# Substitutions in a minibinder against pyridoxal kinase

The target is pyridoxal kinase from Lactobacillaceae.

Target sequence: MQSNVLISQDLSCAGQVSLGCALPLLGALNLAPTVLPTALLSTHTGGFGENTYLDLSKEMVSILQHWKTLSLKFSAIYLGYLGEKPLDVLQENLADVSTTETMLLIDPVMGDHGRLYRGFDQEYVEKMRCLISKADIATPNYTEAKLLLGEPLTTSPVATDDAFETAEKVQRRFNLRNIVLTGIDSGNGLISIVGCEQDGGTWMVSRSKQPGNYFGTGDLFASVLFSSLLYEKDLRSAGTIAMDFVSEAIVKTKEPHDPRFGADYGAAIPQLLKKLEIV

Starting binder: MSEEELAELQEEAAELRARIRELAAEEEPDREEIKDLRGILGIIYQMISLAENGRRPGYDPEDFERRHEALKEELAAAIAKAEEHARRKR

The predicted pose of the binder on its target:
């Protein structure tokens, strides 16, 4: 397969999140991604204390302008975590590197566990609403879906009927072709994803909830979902492959292990290659 | 769970999806009925997923059986609730 693939999110130098996991992972899957870093951080923002932060939005404009002069167009684009200024840059400039055929996957990273992440506010949520309207596929977790809809946040277990309704509401509100609602914990020992597809198809895939909290599991999920779609898996299959990859990465992480550095996803790559029929 | 039981669950899921789509397309959708059917559909998908996991190496048969029985009880309760709501509307 030959593709012109763009991934854009922060580079956290320590912690295996965002580009720190997406770039090696897509590289291992032979996708040869082009990278547009949005910020340079010493670590991700979870559990390392005060990290450094260099906003790259001005350089992003220069990079995108140069690519425009080269007529670089991407067949697929994955947007992960975005600071406010990088979000503005992409909102204004993404069309210059896209075509009508470009598959745009947006993981609207802004919150979890009933809360916005530190540094984000309702003004940011409004900007994300505008950006996500461009997506062909969005991968919000339940908290992010509620933020997008402007509905009350909760940490309570999520009823399965509410999960379907929430996914459909986001799909309809933002005219999304497809949504994969993630992180559905119904309180019965299962964790689920819910998909709503362009043709009206809806589905749920559930797996046993794995113990442990590892940073970057959402980024791993989105990266594998994106890659599986590029390997022509249907959306339910791609979501299933992504769930199983994350679960395997967690299960294969050997103790002692600092969860701030993420799961040992490298151990799960051989099986992923088989599932994608690359080997 | 047998291959036949799994196939039956998959067929039930497809029928529920189709029914929910029909109801949602109505001019004044019955939100209570849609909510009931979505609850049933979710439990069926969880049972399907459990069966798929039980075919993997290293699964725990006792854990599978406990979870399966719990989901069957949830399903029966969800169906009874949906039938009660339907009866009230007549």
């Amino acid at each position: 397969m030959q593709s012109n693939v763009l991934i854009s999110q922060d580079l956290s130098c320590a912690g295996q999140v965002s580009l720190g996991c997406a770039l090696p992972l897509l590289g291992a899957l032979n996708l040869a991604p082009t990278v547009l870093p949005t910020a340079l951080l010493s670590t991700h923002t979870g559990g390392f204390g005060e990290n450094t932060y260099l906003d790259l939005s001005k350089e992003m404009v220069s990079i995108l302008q140069h690519w425009k002069t080269l007529s670089l167009k991407f067949s697929a684009i994955y947007l992960g975590y975005l600071g406010e200024k990088p979000l503005d840059v992409l909102q204004e400039n993404l069309a210059d590197v896209s075509t009508t055929e470009t598959m745009l996957l947006i993981d609207p990273v802004m919150g979890d566990h009933g809360r916005l992440y530190r540094g984000f506010d309702q003004e940011y949520v409004e900007k994300m609403r505008c950006l996500i309207s461009k997506a062909d596929i969005a991968t919000p977790n339940y908290t992010e879906a509620k933020l997008l809809l402007g509905e009350p946040l909760t940490t309570s277990p999520v009823a399965t009927d509410d999960a379907f309704e929430t996914a459909e509401k986001v799909q309809r509100r933002f005219n999304l072709r497809n949504i994969v609602l993630t992180g559905i914990d119904s309180g019965n020992g299962l964790i689920s994803i819910v998909g709503c597809e362009q043709d009206g198809g809806t589905w749920m895939v559930s797996r046993s909830k794995q113990p442990g909290n590892y940073f970057g599991t959402g980024d791993l999920f989105a990266s594998v979902l994106f890659s599986s779609l590029l390997y022509e898996k249907d959306l339910r299959s791609a979501g299933t492959i992504a769930m199983d990859f994350v679960s395997e990465a967690i299960v294969k992480t050997k103790e002692p292990h600092d969860p701030r550095f993420g799961a040992d996803y490298g151990a799960a790559i051989p099986q992923l290659l088989k599932k994608l029929e690359i080997v | 769970m047998s291959e036949e039981e799994l196939a039956e669950l998959q067929e039930e899921a497809a029928e529920l999806r189709a029914r929910i789509r029909e109801l949602a397309a109505e001019e004044e959708p019955d939100r209570e009925e849609i909510k009931d059917l979505r609850g049933i559909l979710g439990i069926i998908y969880q049972m399907i997923s459990l069966a798929e996991n039980g075919r993997r190496p290293g699964y725990d048969p006792e854990d599978f059986e406990r979870r399966h029985e719990a989901l069957k009880e949830e399903l029966a309760a969800a169906i009874a609730k949906a039938e009660e709501h339907a009866r009230r509307k007549r």

Every structure and every effect on binding described here is a computational prediction, not a measurement.

## Round 1: S49D

Binder S49, in helix 2, rests against target S206 and hydrogen-bonds to its backbone. Would S49D be a gain or a loss for binding?

A predicted loss, so the starting design remains the running best. The variant cannot be placed reliably on the target. Aspartate probably fits poorly because it adds charge beside the target strand and cannot donate a hydrogen bond as serine's hydroxyl can.

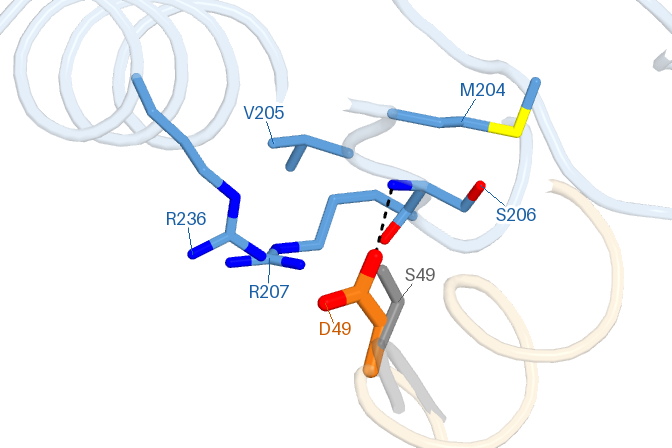
S49D near target M204, S206 and R207, with the old side chain gray, the new one orange and target residues blue. Only one of the repeated predictions is pictured each time, with dashes for its possible hydrogen bonds; only those that persist from model to model count as bonds in the text.

## Round 2: G42A

Binder G42, in helix 2, grazes target T160, F164 and M204. We need a binder at least as good as the running best: does G42A clear that bar?

No, it is predicted to fall far short, with no dependable bound arrangement. Glycine likely lets the helix lie so close to the target that even a methyl group gets in the way.

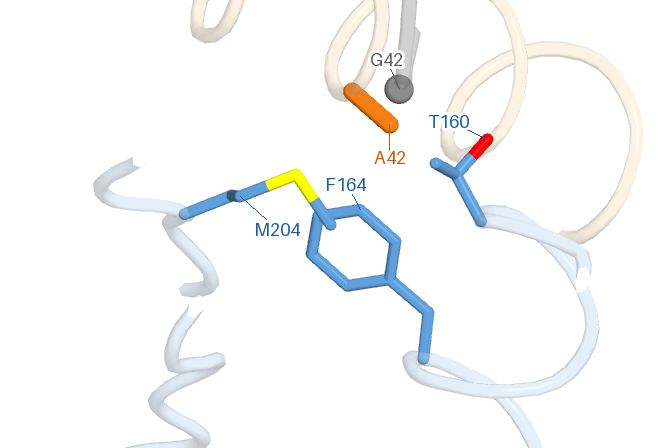
G42A beside target T160, F164 and M204.

## Round 3: K35R

Binder K35, in helix 2, lies against target D161. Would K35R make the design bind any differently from the running best?

No, predicted binding is essentially unchanged, and K35 stays. Arginine keeps the contact and forms a salt bridge with target D161, but either positive side chain seems to suit this acidic spot.

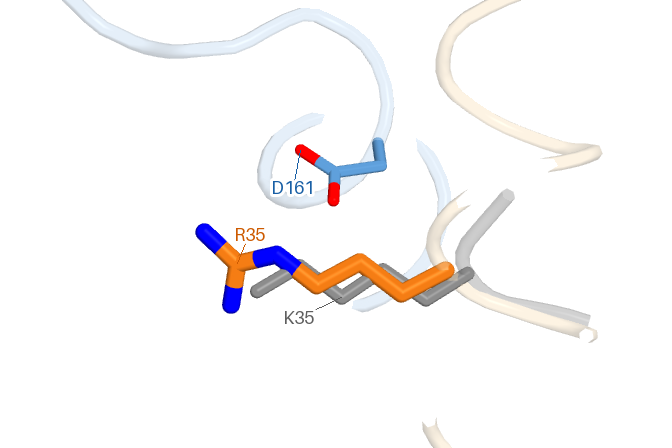
K35R beside target D161.

## Round 4: Q46A

Binder Q46, in helix 2, hydrogen-bonds to target N188 and leans on target L190. Is Q46A likely to gain or lose affinity?

It is expected to lose a great deal, and its placement becomes uncertain. Alanine is short and its side chain cannot hydrogen-bond, so it presumably gives up both contacts.

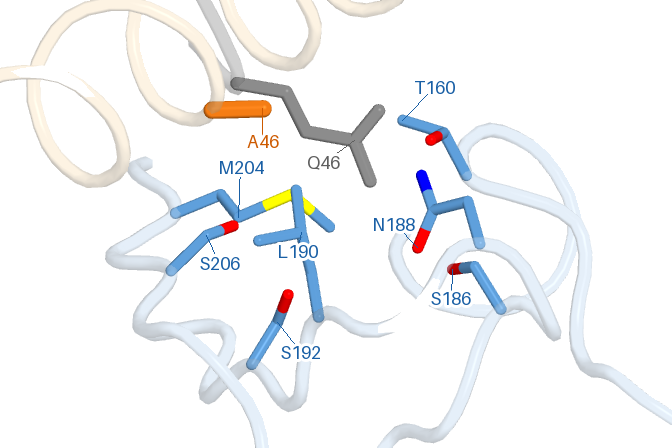
Q46A with target N188, L190, S192 and M204.

## Round 5: E74Q

Binder E74, in helix 3, has no consistent contact with the target. In your view, is E74Q a gain or a loss?

Seemingly a gain, as modelled, and it joins the running best. Q74 only brushes target N188, which hardly explains the result. A neutral amide may sit more comfortably by this loop than a negative charge.

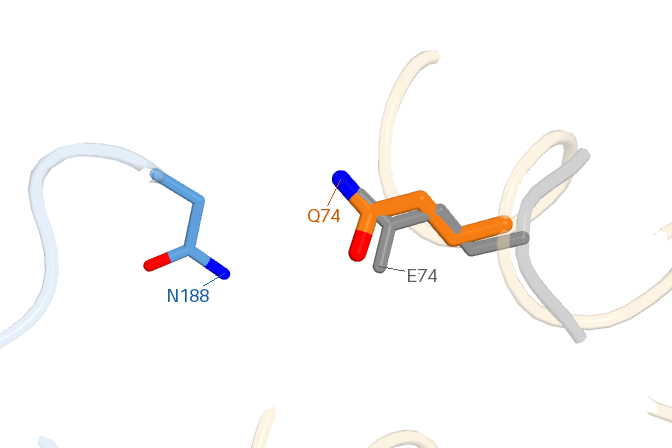
E74Q beside target N188.

## Round 6: R67K

Binder R67, in helix 3, hydrogen-bonds to the backbone of target G189. Would R67K be a gain or a loss for binding?

A computed gain, and it is carried forward. Lysine trades the hydrogen bond for close contact with target G189 and L190. Its slimmer chain may settle against them more easily than arginine's broad tip.

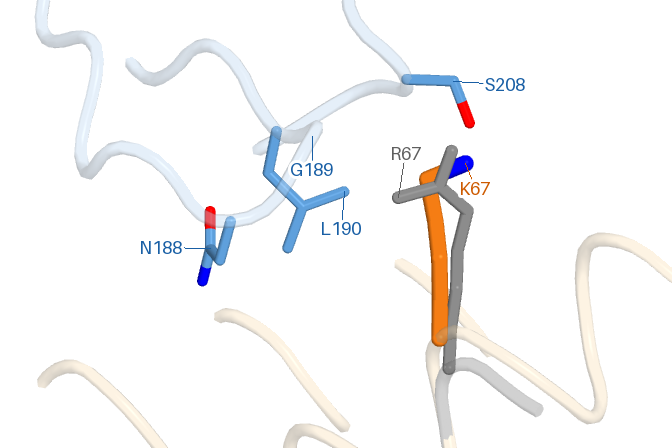
R67K near target N188, G189, L190 and S208.

## Round 7: K67I

Binder K67 now lies along target G189 and L190. Is K67I at least as good as the running best?

No, the prediction falls short, and lysine stays. Isoleucine contacts target L190 but loses G189, suggesting that in this design the shorter, branched side chain covers less of the site.

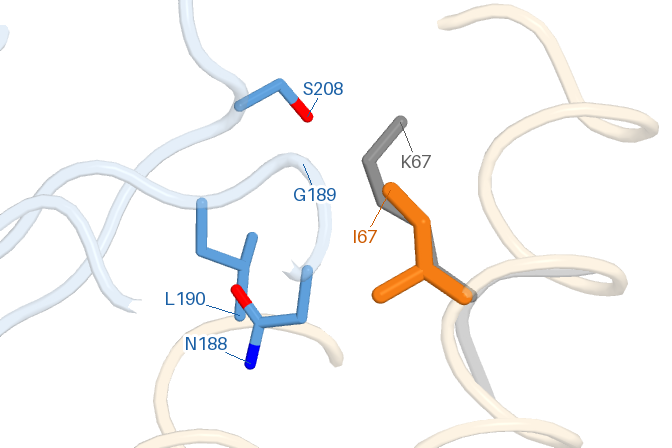
K67I near target N188, G189, L190 and S208.

## Round 8: Q46D

Binder Q46 reaches from helix 2 to hydrogen-bond with target N188 and touch target L190. Would Q46D change how the design binds?

Yes, it is predicted to bind far more weakly, and no trustworthy complex emerges. Although polar, aspartate probably lacks the reach and the hydrogen-bond donor that glutamine supplies.

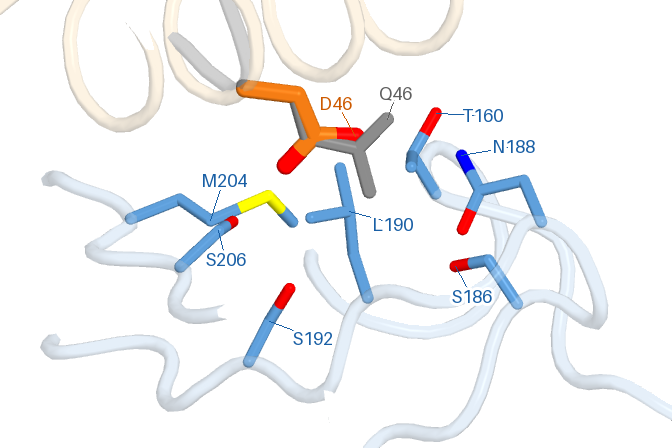
Q46D laid onto the earlier design's pose, near target N188, L190, S192 and M204.

## Round 9: N53L

Binder N53, in helix 2, sits against target R207. Is N53L likely to gain or lose affinity?

It is expected to gain, and becomes the running best. Leucine still meets target R207, perhaps matching the hydrocarbon stretch of that arginine better than a polar amide does. Elsewhere, binder Y59 gains a hydrogen bond to target S208, while binder E52 loses its salt bridge to target R236, so the benefit may not be purely local.

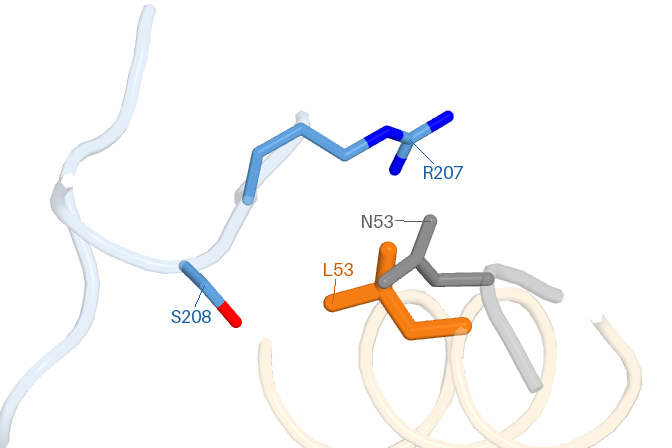
N53L beside target R207 and S208.

## Round 10: G42S

Binder G42 makes only glancing contact with target T160, F164 and M204. Would you call G42S a gain or a loss?

Seemingly a large loss, by prediction, with no well-defined binding position. Serine offers a hydroxyl but, like alanine, probably needs room that is not there.

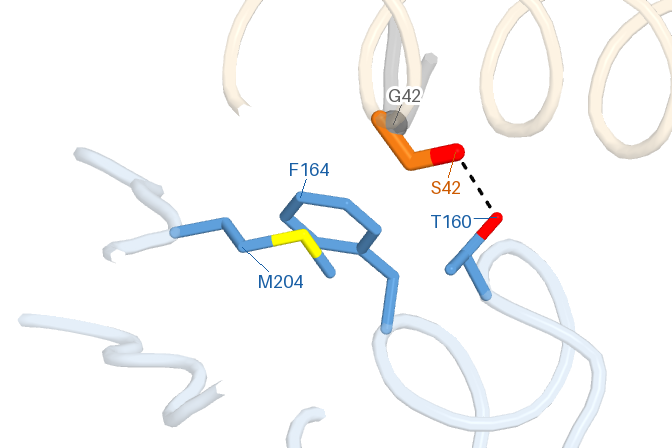
G42S beside target T160, F164 and M204.

## Round 11: G42Q

G42Q puts a long, flexible amide where the binder's glycine skims target T160, F164 and M204. Would it be a gain or a loss for binding?

A large predicted loss, again without a reliable complex. Flexibility apparently cannot rescue a side chain whose very first carbon crowds the target.

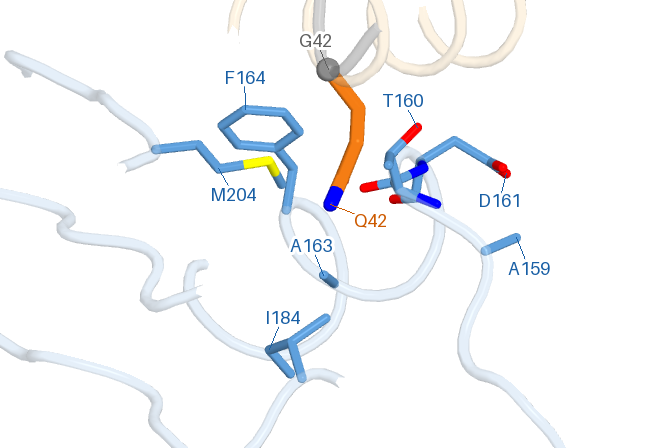
G42Q laid onto the earlier design's pose, near target T160, D161, F164, I184 and M204.

## Round 12: L71D

Binder L71, in helix 3, lightly touches target N188 and L190. Does L71D match or beat the running best?

No, it is computed to fall far short, and its position on the target is unresolved. A charge beside nonpolar target L190 is probably costly, and aspartate may also destabilize the binder's helix.

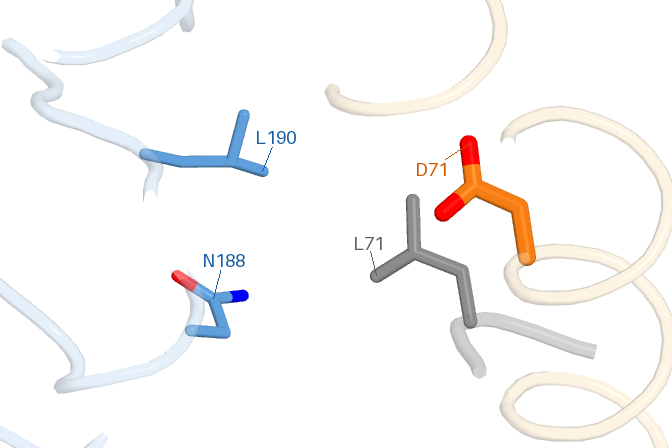
L71D beside target N188 and L190.

## Round 13: Q46D

With N53L now in place, binder Q46 still hydrogen-bonds to target N188 and rests on target L190. Would Q46D bind any differently from this running best?

Yes, far more weakly in the prediction, with no convincing placement. As before, a short acid seems unable to replace glutamine's longer, neutral amide.

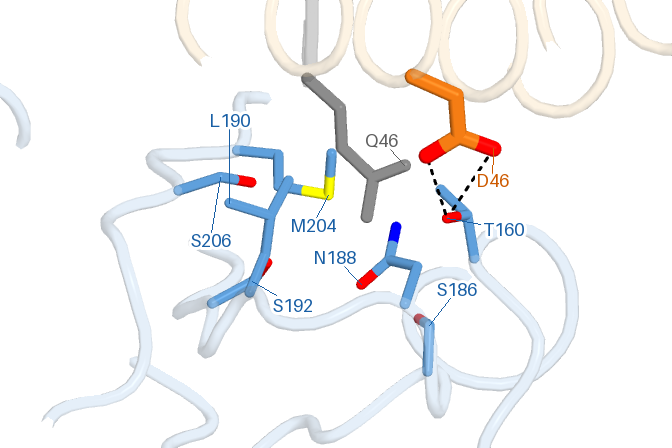
Q46D with target N188, L190, S192 and M204.

## Round 14: K67I

Binder K67 contacts target G189 and L190 in the running best, which now carries N53L. Is K67I likely to gain or lose affinity here?

It is expected to gain, and is kept. This time isoleucine holds both contacts. Binder K35 exchanges its salt bridge to target D161 for bridges to D162 and E165, also lying against the latter. Binder R38 loses contact with target D161, and binder L41 with target F164.

Only N53L separates this variant from that of round 7. It may seat the binder differently, in a way that suits isoleucine, though the contacts do not establish the cause.

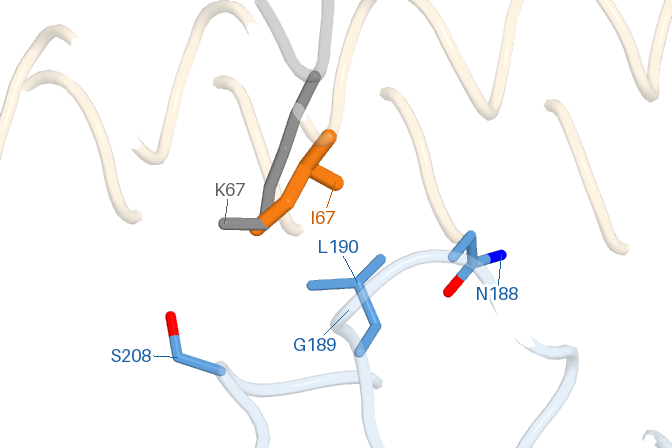
K67I with target N188, G189, L190 and S208.

## Round 15: Y45F

Binder Y45, in helix 2, nestles against target F164, W203 and M204. Is Y45F a gain or a loss, in your view?

Seemingly neither: the prediction is a wash, and tyrosine stays. Phenylalanine meets the same residues, suggesting that the ring matters more than the hydroxyl.

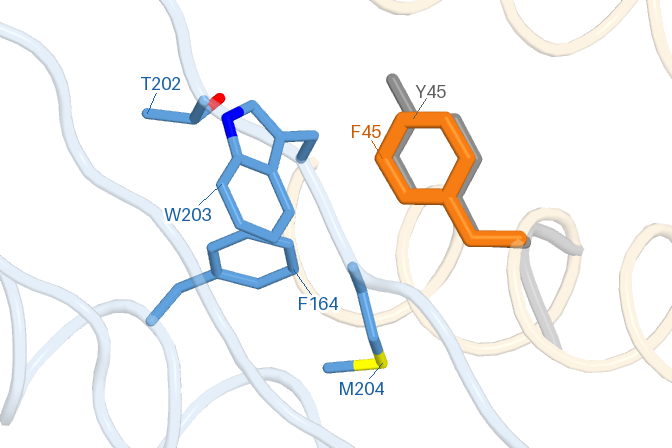
Y45F with target F164, T202, W203 and M204.

## The design with N53L, R67I and E74Q

The overall best comes from round 14 and is predicted to bind far better than the start.

Its sequence: MSEEELAELQEEAAELRARIRELAAEEEPDREEIKDLRGILGIIYQMISLAELGRRPGYDPEDFERIHEALKEQLAAAIAKAEEHARRKR

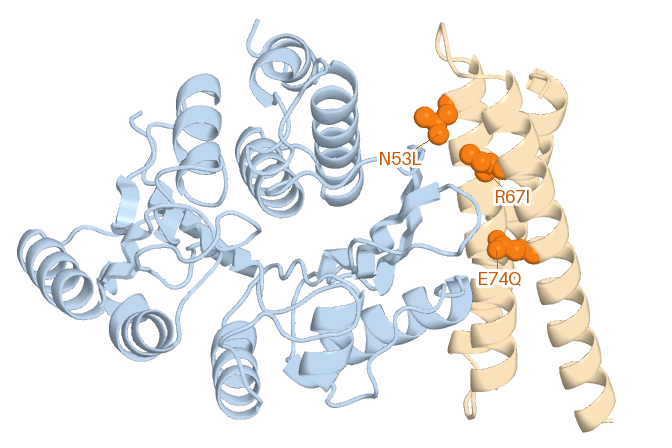
The whole final complex, with the target pale blue, the binder pale orange and the side chains changed by N53L, R67I and E74Q as orange spheres.

## What this target wants from a binder

The predictions favor a closely seated helix 2. That means glycine at binder position 42, an aromatic ring at 45 against target F164, W203 and M204, glutamine at 46 hydrogen-bonding to target N188 and S192, and serine at 49 bonding to the backbone of target S206.

Around this core, they favor leucine at binder position 53 against target R207, and either lysine or arginine at 35 by the target's acidic helix. Helix 3 does best covering target N188 to L190 with leucine at 71, neutral glutamine at 74 and isoleucine at 67, although isoleucine beats lysine only alongside L53. Salt bridges from binder R38 to target E168 and from binder R56 to target D244 appear in both starting and final models, but no round tests them.

The predictions argue against adding a side chain at binder position 42, shortening Q46, or placing aspartate at 46, 49 or 71.